Engineer: A methionine flanked by lysines and arginines marks this site on an archaeal CoA-binding protein.

The target is MMSIEDILLNTKKIAVIGASKDRTKPSRSVMRYLMRHGYICYPVNPTADYIGGIKAYKSILDIPDEIDVADVFLPSEKVMDVIDDIVKKGVKVLWLQEGIINEKAAEIARAHGIEVVMDKCMMKEHVKLRKEGKIESRPVLQDIPDDF

The starting 94-residue minibinder is SEEQREFARILKNKLDEIEEAAEIYFVNISSSSSGGSGDTEKLRSLLLRFFDRIRRYRRELDELDENGELDEEVFEEFEERLADLREELERRFQ

A model of the two together, with the target as the first chain:
């Protein structure tokens, strides 16, 4: 079982499932932060071709790269709609953001060897560990549009 | 010069800390389920304008760094501007 510190140190490619077209939503803040700290974010939204000027994918399966973390911003009851695709993609970690808890999806992920984090914000955990001196920011690897 | 690179590093770190604090406020406001949705939207709009200011300051700093214009006087002036920005953030969104 990986700690949050281990997850943050050993992952880079993040699928942001439920990424919003609306700049004011938590998914956008978390994406801005992660991209600035050396993660590569792939927005997933079934109704958008682009999120904030970054190419978006209809499904995690459409992403042409390996994905380390499925970072989920869907309502708890909708997580089951995407769990099979997440498992099929073969991510290392299923991360359900703040306020999102789905024990059934977690059970499915764990049965396939996927680490699960629930009800935590990737940004807030990264900030906490950085301020504690346990992790460091990494170089930016992705162009971040000015108004993202 | 070595001194100007250090000035740029210091200012970029301070701006990053301001932006980080703002992002945390943004997520906290966005996660609120309180009945005051109109007030929440106004706070989000104000915070978005704050991000626009952060981006403008970052562009200005990058230009000063690239052009070699970040001497001690410019550094001190910019540092004061960042301190004012940080204080404003905490005053408005604390």
């Amino acid at each position: 079982m990986m700690s949050i510190e281990d997850i943050l140190l050993n992952t880079k490619k993040i699928a942001v499932i439920g990424a919003s077209k609306d700049r004011t939503k938590p998914s956008r803040s978390v994406m801005r932060y992660l991209m600035r700290h050396g993660y590569i974010c792939y927005p997933v939204n079934p109704t958008a071709d682009y999120i904030g000027g970054i190419k978006a994918y209809k499904s995690i399966l459409d992403i042409p790269d390996e994905i380390d973390v499925a970072d989920v911003f869907l309502p708890s009851e909708k997580v089951m709609d995407v769990i099979d695709d997440i498992v099929k993609k073969g991510v290392k970690v299923l991360w359900l953001q703040e306020g999102i808890i789905n024990e059934k999806a977690a059970e499915i992920a764990r049965a396939h060897g996927i680490e699960v984090v629930m009800d935590k914000c990737m940004m807030k955990e990264h900030v906490k560990l950085r301020k504690e001196g346990k992790i460091e920011s990494r170089p930016v690897l992705q162009d971040i549009p000015d108004d993202f | 010069s070595e001194e100007q690179r250090e000035f740029a590093r210091i200012l970029k770190n301070k701006l990053d800390e301001i932006e980080e604090a703002a992002e945390i406020y943004f997520v906290n406001i966005s996660s609120s389920s309180s009945g005051g949705s109109g007030d929440t939207e106004k706070l989000r709009s104000l915070l978005l304008r704050f991000f626009d200011r952060i981006r403008r300051y970052r562009r200005e700093l990058d230009e000063l760094d690239e052009n070699g214009e970040l001497d001690e006087e410019v550094f001190e002036e910019f540092e004061e501007r960042l301190a004012d920005l940080r204080e404003e953030l905490e005053r408005r969104f604390q």

Analyst: Its first helix lies across that methionine, the target's Met123, and its second reaches the target's loops. Every structure and binding outcome here is computed, not measured.

Engineer: The binder's Glu23 hydrogen-bonds to the target's Ser29, packs against Met123 and forms a salt bridge with Arg32. What's the verdict on Glu23→Gly?

Analyst: Unfavourable, with weaker predicted binding. Glycine only grazes Met123. Losing both polar links probably hurts, and glycine also tends to destabilise helices. The starting sequence remains the working design.

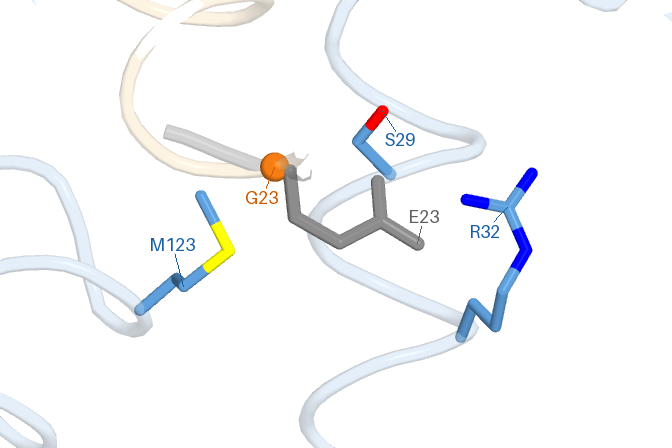
Glu23→Gly beside the target's Ser29, Arg32 and Met123, with the old side chain gray, the new orange and target residues blue. The close-ups each come from a single predicted structure, whose polar contacts are dashed; the text counts only contacts that most of the models share.

Engineer: Val27 touches the target's Met123, Ser30 contacts its Pro26 and Thr24 backbone, and Asp62 has no steady partner. Where does Val27→Leu, Ser30→His and Asp62→Arg stand against the working design?

Analyst: Ahead in predicted binding, so all three carry forward. Leu27 reaches the target's Pro26 and Ser29, His30 rests on Pro26, and Arg62 pairs with Asp146. Longer hydrophobic reach and charge matching could both help, but their shares are unknown.

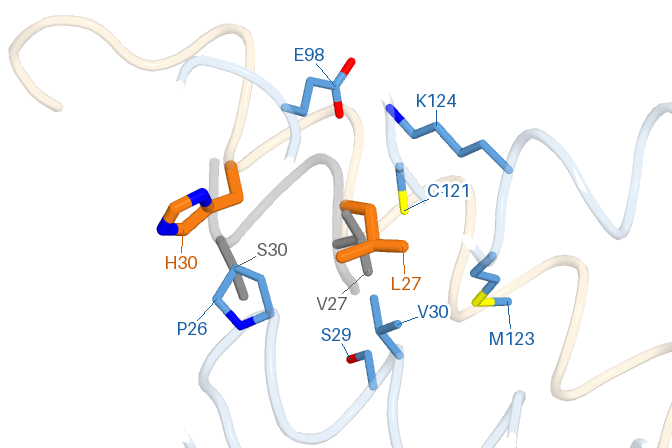
Val27→Leu and Ser30→His near the target's Pro26, Ser29 and Met123.

Engineer: Arg55 packs against the target's Arg23 despite their like charges. How would you categorise Arg55→Asn?

Analyst: Strongly affinity-reducing in the prediction, so it is dropped. Asn55 has no lasting contact, and the binder shifts. Arginine's long side chain may provide packing that outweighs the repulsion.

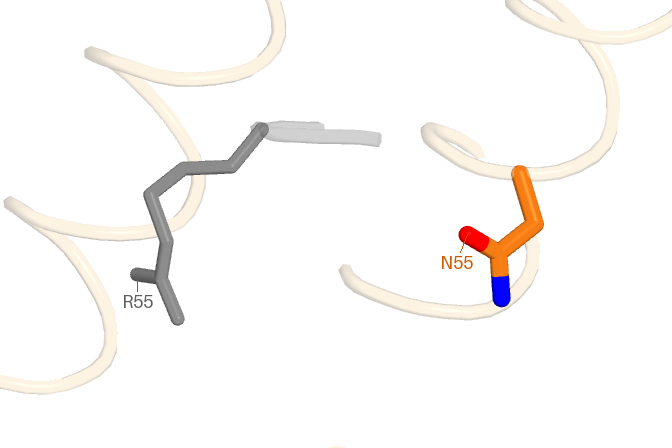
Arg55→Asn, with the old binder laid onto the new pose and no target residue near enough to draw.

Engineer: Glu23 still meets the target's Ser29, Arg32 and Met123, while Arg44 now lacks a steady partner. Glu23→Asp with Arg44→Leu would impair recognition. True?

Analyst: Not true; predicted recognition improves, and both join the working design. Asp23 keeps the same contacts, Leu44 makes no stable one, and the binder's Asp16 regains a salt bridge with the target's Arg36. The shorter acid may fit more closely, or shedding positive charge may suit this basic surface.

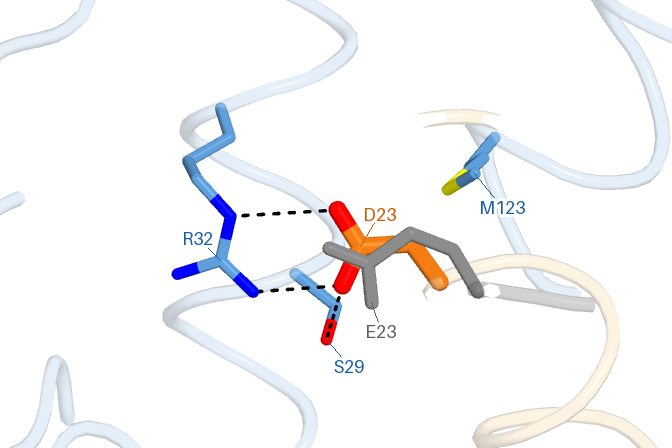
Glu23→Asp beside the target's Ser29, Arg32 and Met123.

Engineer: Phe50 has no regular contact with the target. What's the verdict on Phe50→Tyr?

Analyst: Neutral, with predicted binding about the same. Tyrosine finds no partner either, so its hydroxyl apparently adds nothing. Phe50 stays.

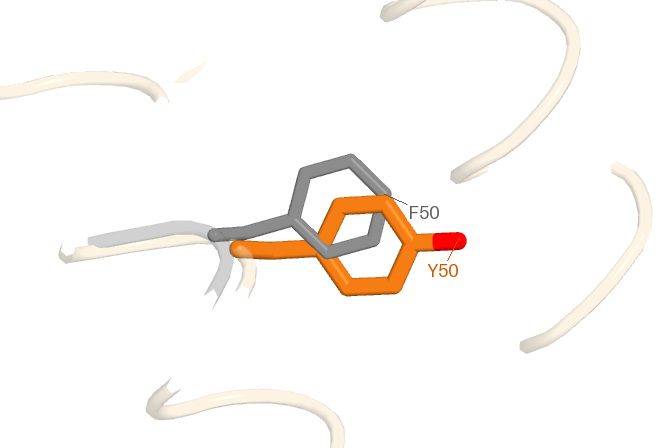
Phe50→Tyr, with no target residue near enough to draw.

Engineer: Glu19 pairs with the target's Arg32 and Arg36, and Arg59 with its Asp147. Where does Glu19→Lys plus Arg59→Ile stand?

Analyst: Far behind in predicted binding, and discarded. No reliable placement of the binder emerges. A lysine facing two arginines is a plausible cause, though this trial doesn't separate the replacements.

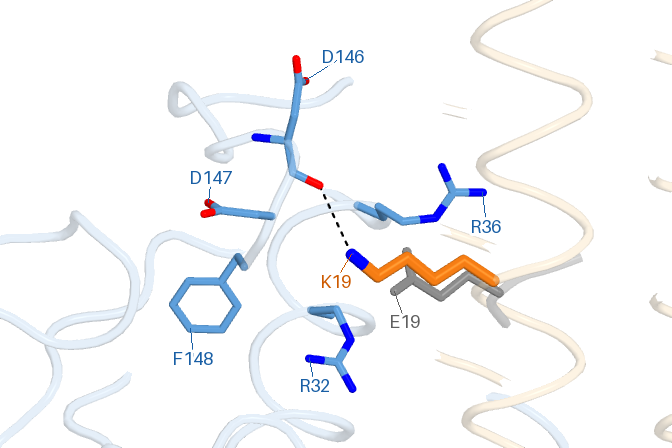
Glu19→Lys with the target's Arg32, Arg36 and Asp146.

Engineer: Asp16 pairs with the target's Arg36, and Glu20 meets its Tyr33, His37 and Arg130. Leu27 nestles among its Pro26, Ser29, Val30 and Met123. Categorise Asp16→Tyr, Glu20→Arg and Leu27→Phe together.

Analyst: Sharply affinity-reducing, by prediction, and none is kept. The model cannot settle on a binding arrangement. Removing one acid and reversing another probably clashes with the target's positive charge, and the ring at 27 may add crowding.

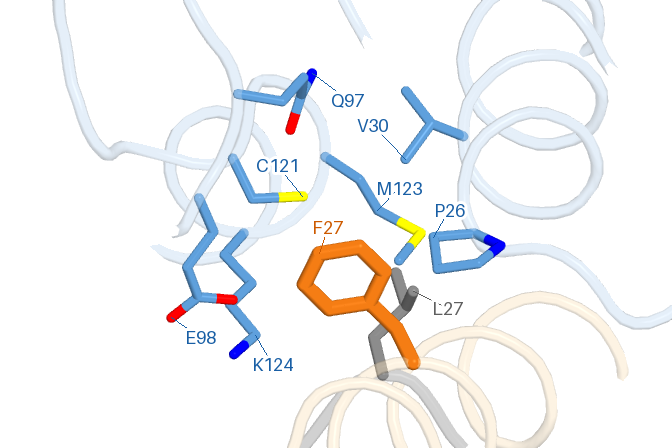
Leu27→Phe near the target's Pro26, Val30 and Met123.

Engineer: His30 rests on the target's Pro26, Ser31 contacts its Glu98 and Lys124, and Arg58 sits near its Arg36. His30→Arg, Ser31→Thr and Arg58→Phe would impair recognition. True?

Analyst: True, severely so in the model, and the working design stands. Arg30 hydrogen-bonds to the target's Ser29 and Thr24 backbone, but Thr31 loses Lys124 and Phe58 has no partner. The binder shifts and its Asp16 leaves Arg36, so the new bonds seem to come at the expense of the wider fit.

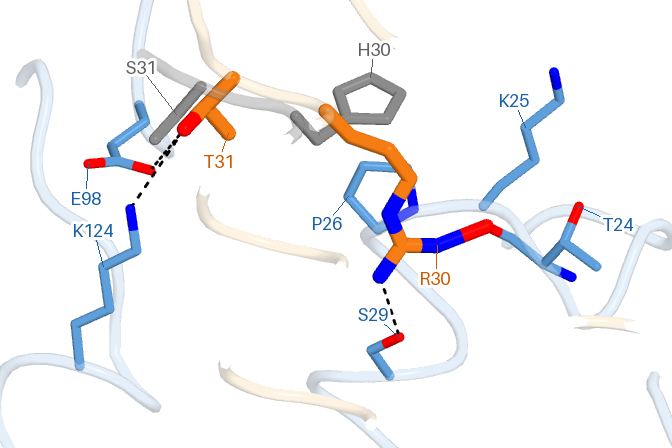
His30→Arg and Ser31→Thr near the target's Thr24, Pro26, Glu98 and Lys124.

Engineer: Leu48 packs against the target's Thr24, Arg58 neighbours its Arg36, and Arg59 pairs with its Asp147. What's the verdict on Leu48→Ser, Arg58→Thr and Arg59→Lys?

Analyst: Very unfavourable, with much weaker predicted binding, so they go no further. None of the new residues holds a contact, and the binder moves. Shorter side chains may leave the second helix poorly anchored.

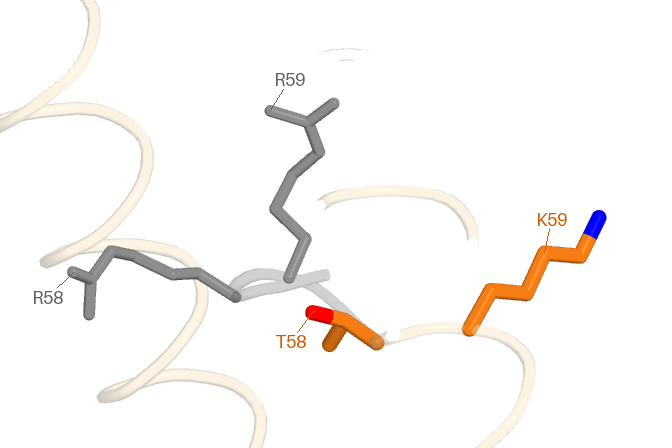
Arg58→Thr and Arg59→Lys, with the old binder laid onto the new pose and no target residue near enough to draw.

Engineer: Leu27 occupies its patch beside the target's Met123, Ser31 meets Glu98 and Lys124, and Arg55 touches Arg23 and Asp147. Where does Leu27→Trp, Ser31→Asn and Arg55→Ile stand?

Analyst: Behind in predicted binding, and not adopted. Trp27 reaches further, to the target's Phe73, Gln97 and Cys121, and hydrogen-bonds to Glu98. However, Asn31 loses its partners and Ile55 retains only Asp147. Those losses could mask a useful tryptophan.

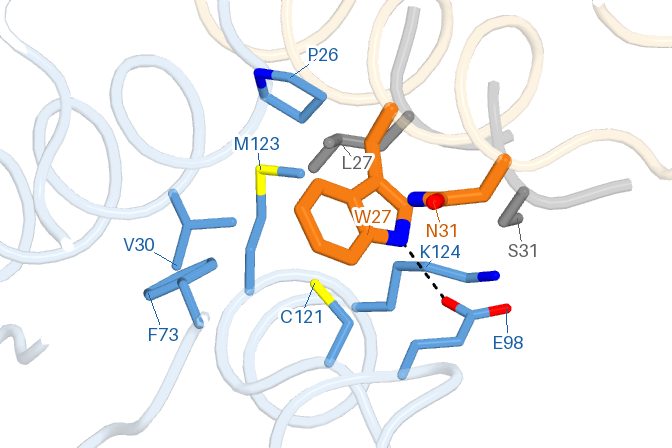
Leu27→Trp and Ser31→Asn near the target's Phe73, Glu98, Cys121 and Met123.

Engineer: Arg59 forms a salt bridge with the target's Asp147. Categorise Arg59→Tyr.

Analyst: Affinity-neutral in the prediction, so Arg59 stays. Tyrosine loses the bridge, while the binder's Glu19 gains one with the target's Arg23. The Asp147 link looks dispensable, which points more suspicion at the other replacements in the earlier trials involving position 59.

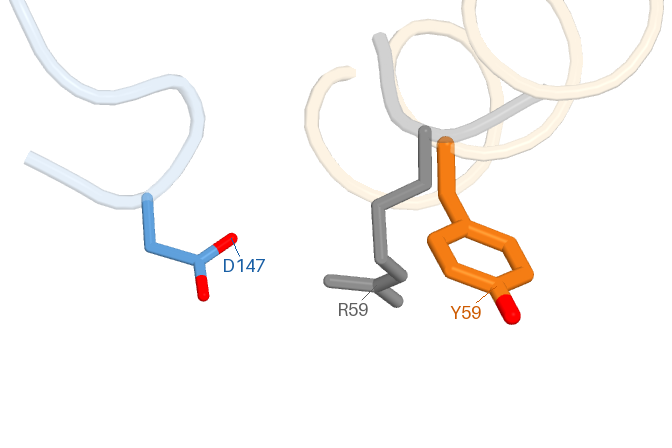
Arg59→Tyr beside the target's Asp147.

Engineer: Glu20 meets the target's Tyr33, His37 and Arg130, and Leu27 lies against its Pro26, Ser29, Val30 and Met123. Glu20→Ile with Leu27→Asp would impair recognition. True?

Analyst: True; predicted recognition falls steeply, and neither is retained. No dependable model of the complex results. The pair puts a hydrocarbon where a salt bridge was and a charge in a largely nonpolar patch, and either could be costly.

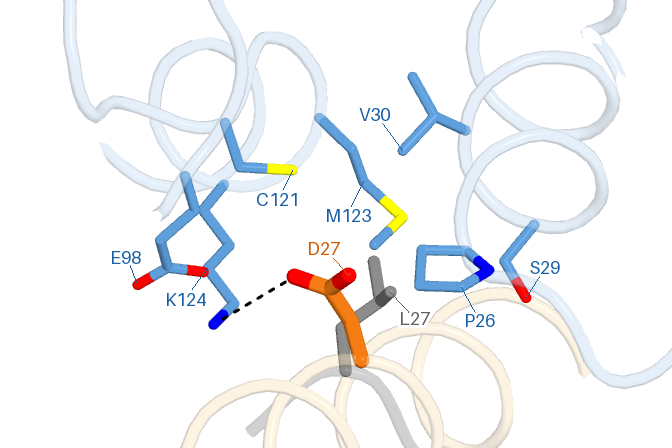
Leu27→Asp near the target's Pro26, Val30 and Met123.

Engineer: Leu27 has those same neighbours, and Asn28 hydrogen-bonds to the target's Lys124. What's the verdict on Leu27→Gln with Asn28→Met?

Analyst: Unfavourable, with far weaker predicted binding, so both are set aside. Gln27 makes backbone-mediated hydrogen bonds with the target's Pro26 and Lys124 but stops packing against Ser29 and Val30. Met28 merely brushes Lys124. Polar and nonpolar groups seem to be the wrong way round.

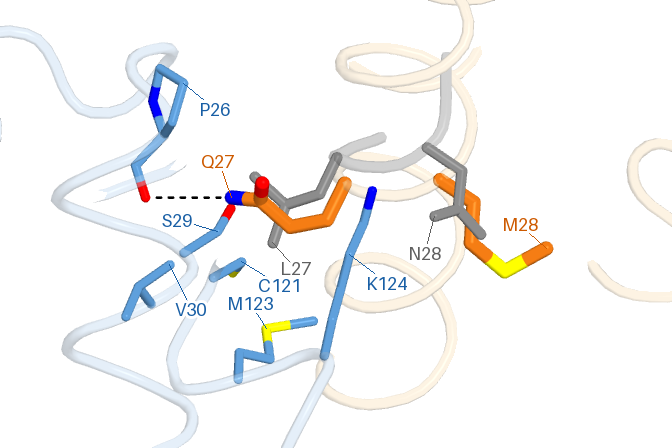
Leu27→Gln and Asn28→Met near the target's Pro26, Met123 and Lys124.

Engineer: Asn28 and Ser31 both hydrogen-bond to the target's Lys124, and Arg55 touches its Arg23 and Asp147. Where does Asn28→Asp, Ser31→Asn and Arg55→Asp stand?

Analyst: Far behind in predicted binding, leaving the working design unchanged. Asp28 pairs with Lys124 but sits near the target's negative Glu98, to which Asn31 hydrogen-bonds. Asp55 loses contact. Repulsion may offset the new bridge, and shortening position 55 is again a suspect.

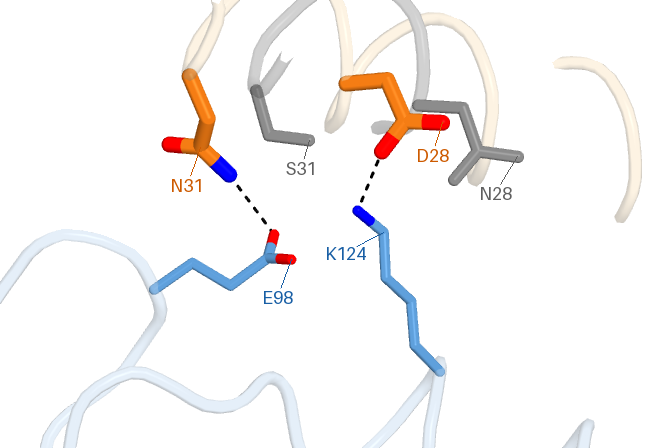
Ser31→Asn and Asn28→Asp beside the target's Glu98 and Lys124.

Engineer: Asp23 engages the target's Ser29, Arg32 and Met123, while Ile24 packs against its Met123 and Val127. Categorise Asp23→Gln with Ile24→Trp.

Analyst: Strongly affinity-reducing, as modelled, and rejected. Gln23 still touches Ser29 and Met123 but loses the Arg32 salt bridge, while Trp24 trades Met123 for Lys124. The missing charge echoes the glycine result, though tryptophan's bulk may contribute.

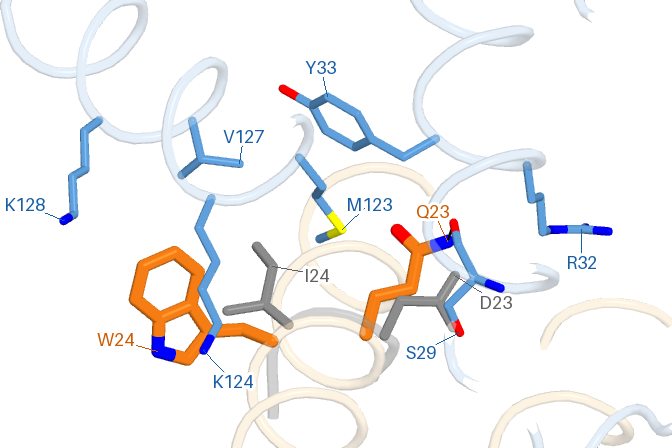
Asp23→Gln and Ile24→Trp near the target's Ser29, Arg32, Met123 and Val127.

Engineer: Phe26 packs against the target's Thr24. Phe26→Val would impair recognition. True?

Analyst: Not true; predicted recognition improves, and Val26 enters the working design. It only skims the target's Thr24 and Ser29, so its own contacts don't explain the gain. Elsewhere the binder's Glu19, Glu20 and Leu27 add packing with Arg36, Val127 and Lys124 respectively. Removing the ring perhaps lets the helix settle better.

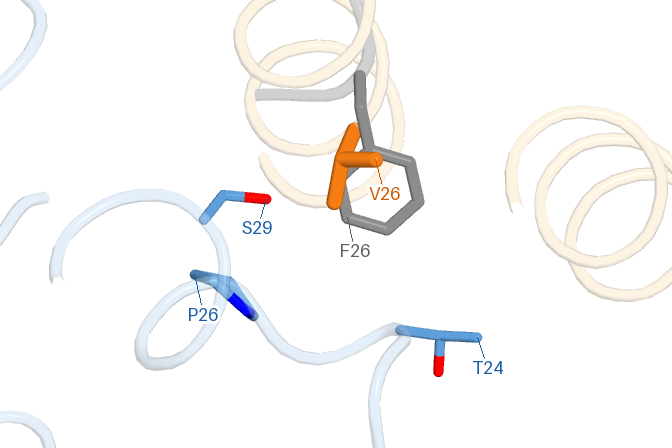
Phe26→Val beside the target's Thr24, Pro26 and Ser29.

Engineer: Asp52 pairs with the target's Arg23, and Arg58 remains near its Arg36. What's the verdict on Asp52→Trp with Arg58→Phe?

Analyst: Very unfavourable, with much weaker predicted binding, so neither stays. Trp52 leaves Arg23 for the target's Asp146 and Asp147, and Phe58 has no steady partner. The lost salt bridge may matter. So may Arg58, since every trial replacing it fares badly, although none changes it alone.

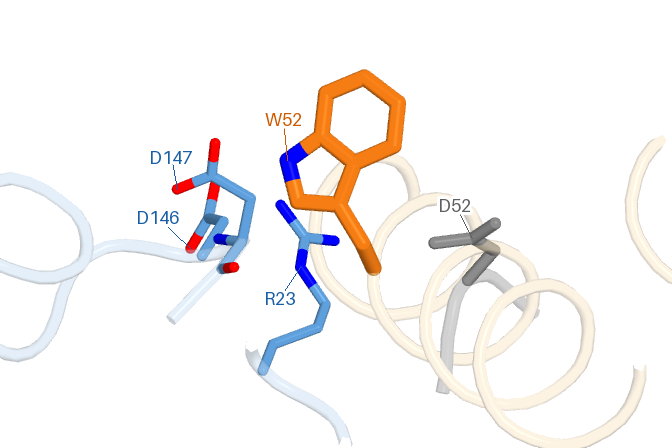
Asp52→Trp near the target's Arg23, Asp146 and Asp147.

Engineer: Which design is best overall?

Analyst: The one carrying Glu23→Asp, Phe26→Val, Val27→Leu, Ser30→His, Arg44→Leu and Asp62→Arg. It has a confidently modelled interface and is predicted to bind far better than the start.

Its sequence is SEEQREFARILKNKLDEIEEAADIYVLNIHSSSSGGSGDTEKLLSLLLRFFDRIRRYRRELRELDENGELDEEVFEEFEERLADLREELERRFQ

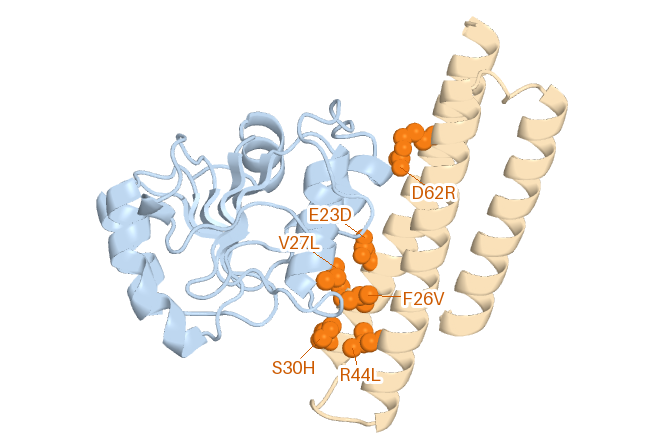
The final complex, with the target pale blue, the binder pale orange and side chains that differ from the start as orange spheres.

Engineer: What does this target want from a binder?

Analyst: The predictions favor a first helix with acids at 16, 19, 20 and 23, facing the target's Arg32, Arg36 and Arg130. Beside them, the binder's Ile24 and Leu27 cover the nonpolar patch around the target's Met123. Valine does better than phenylalanine at binder position 26, His30 rests on the target's Pro26, and small polar residues at 28 and 31 hydrogen-bond to its Lys124 and Glu98.

On the second helix, they favor leucines at 44 and 48 against the target's Thr24, an acid at 52 for its Arg23, and arginines at 55 and 62 by its acidic tail. Positions 50 and 59 each tolerate tyrosine.

The changes to avoid are removing or reversing the first helix's acids, making position 27 polar, and shortening Arg55, with caution also warranted at Arg58. Much of this rests on combined replacements, so the clearest single-position lessons are at 23, 26 and 55.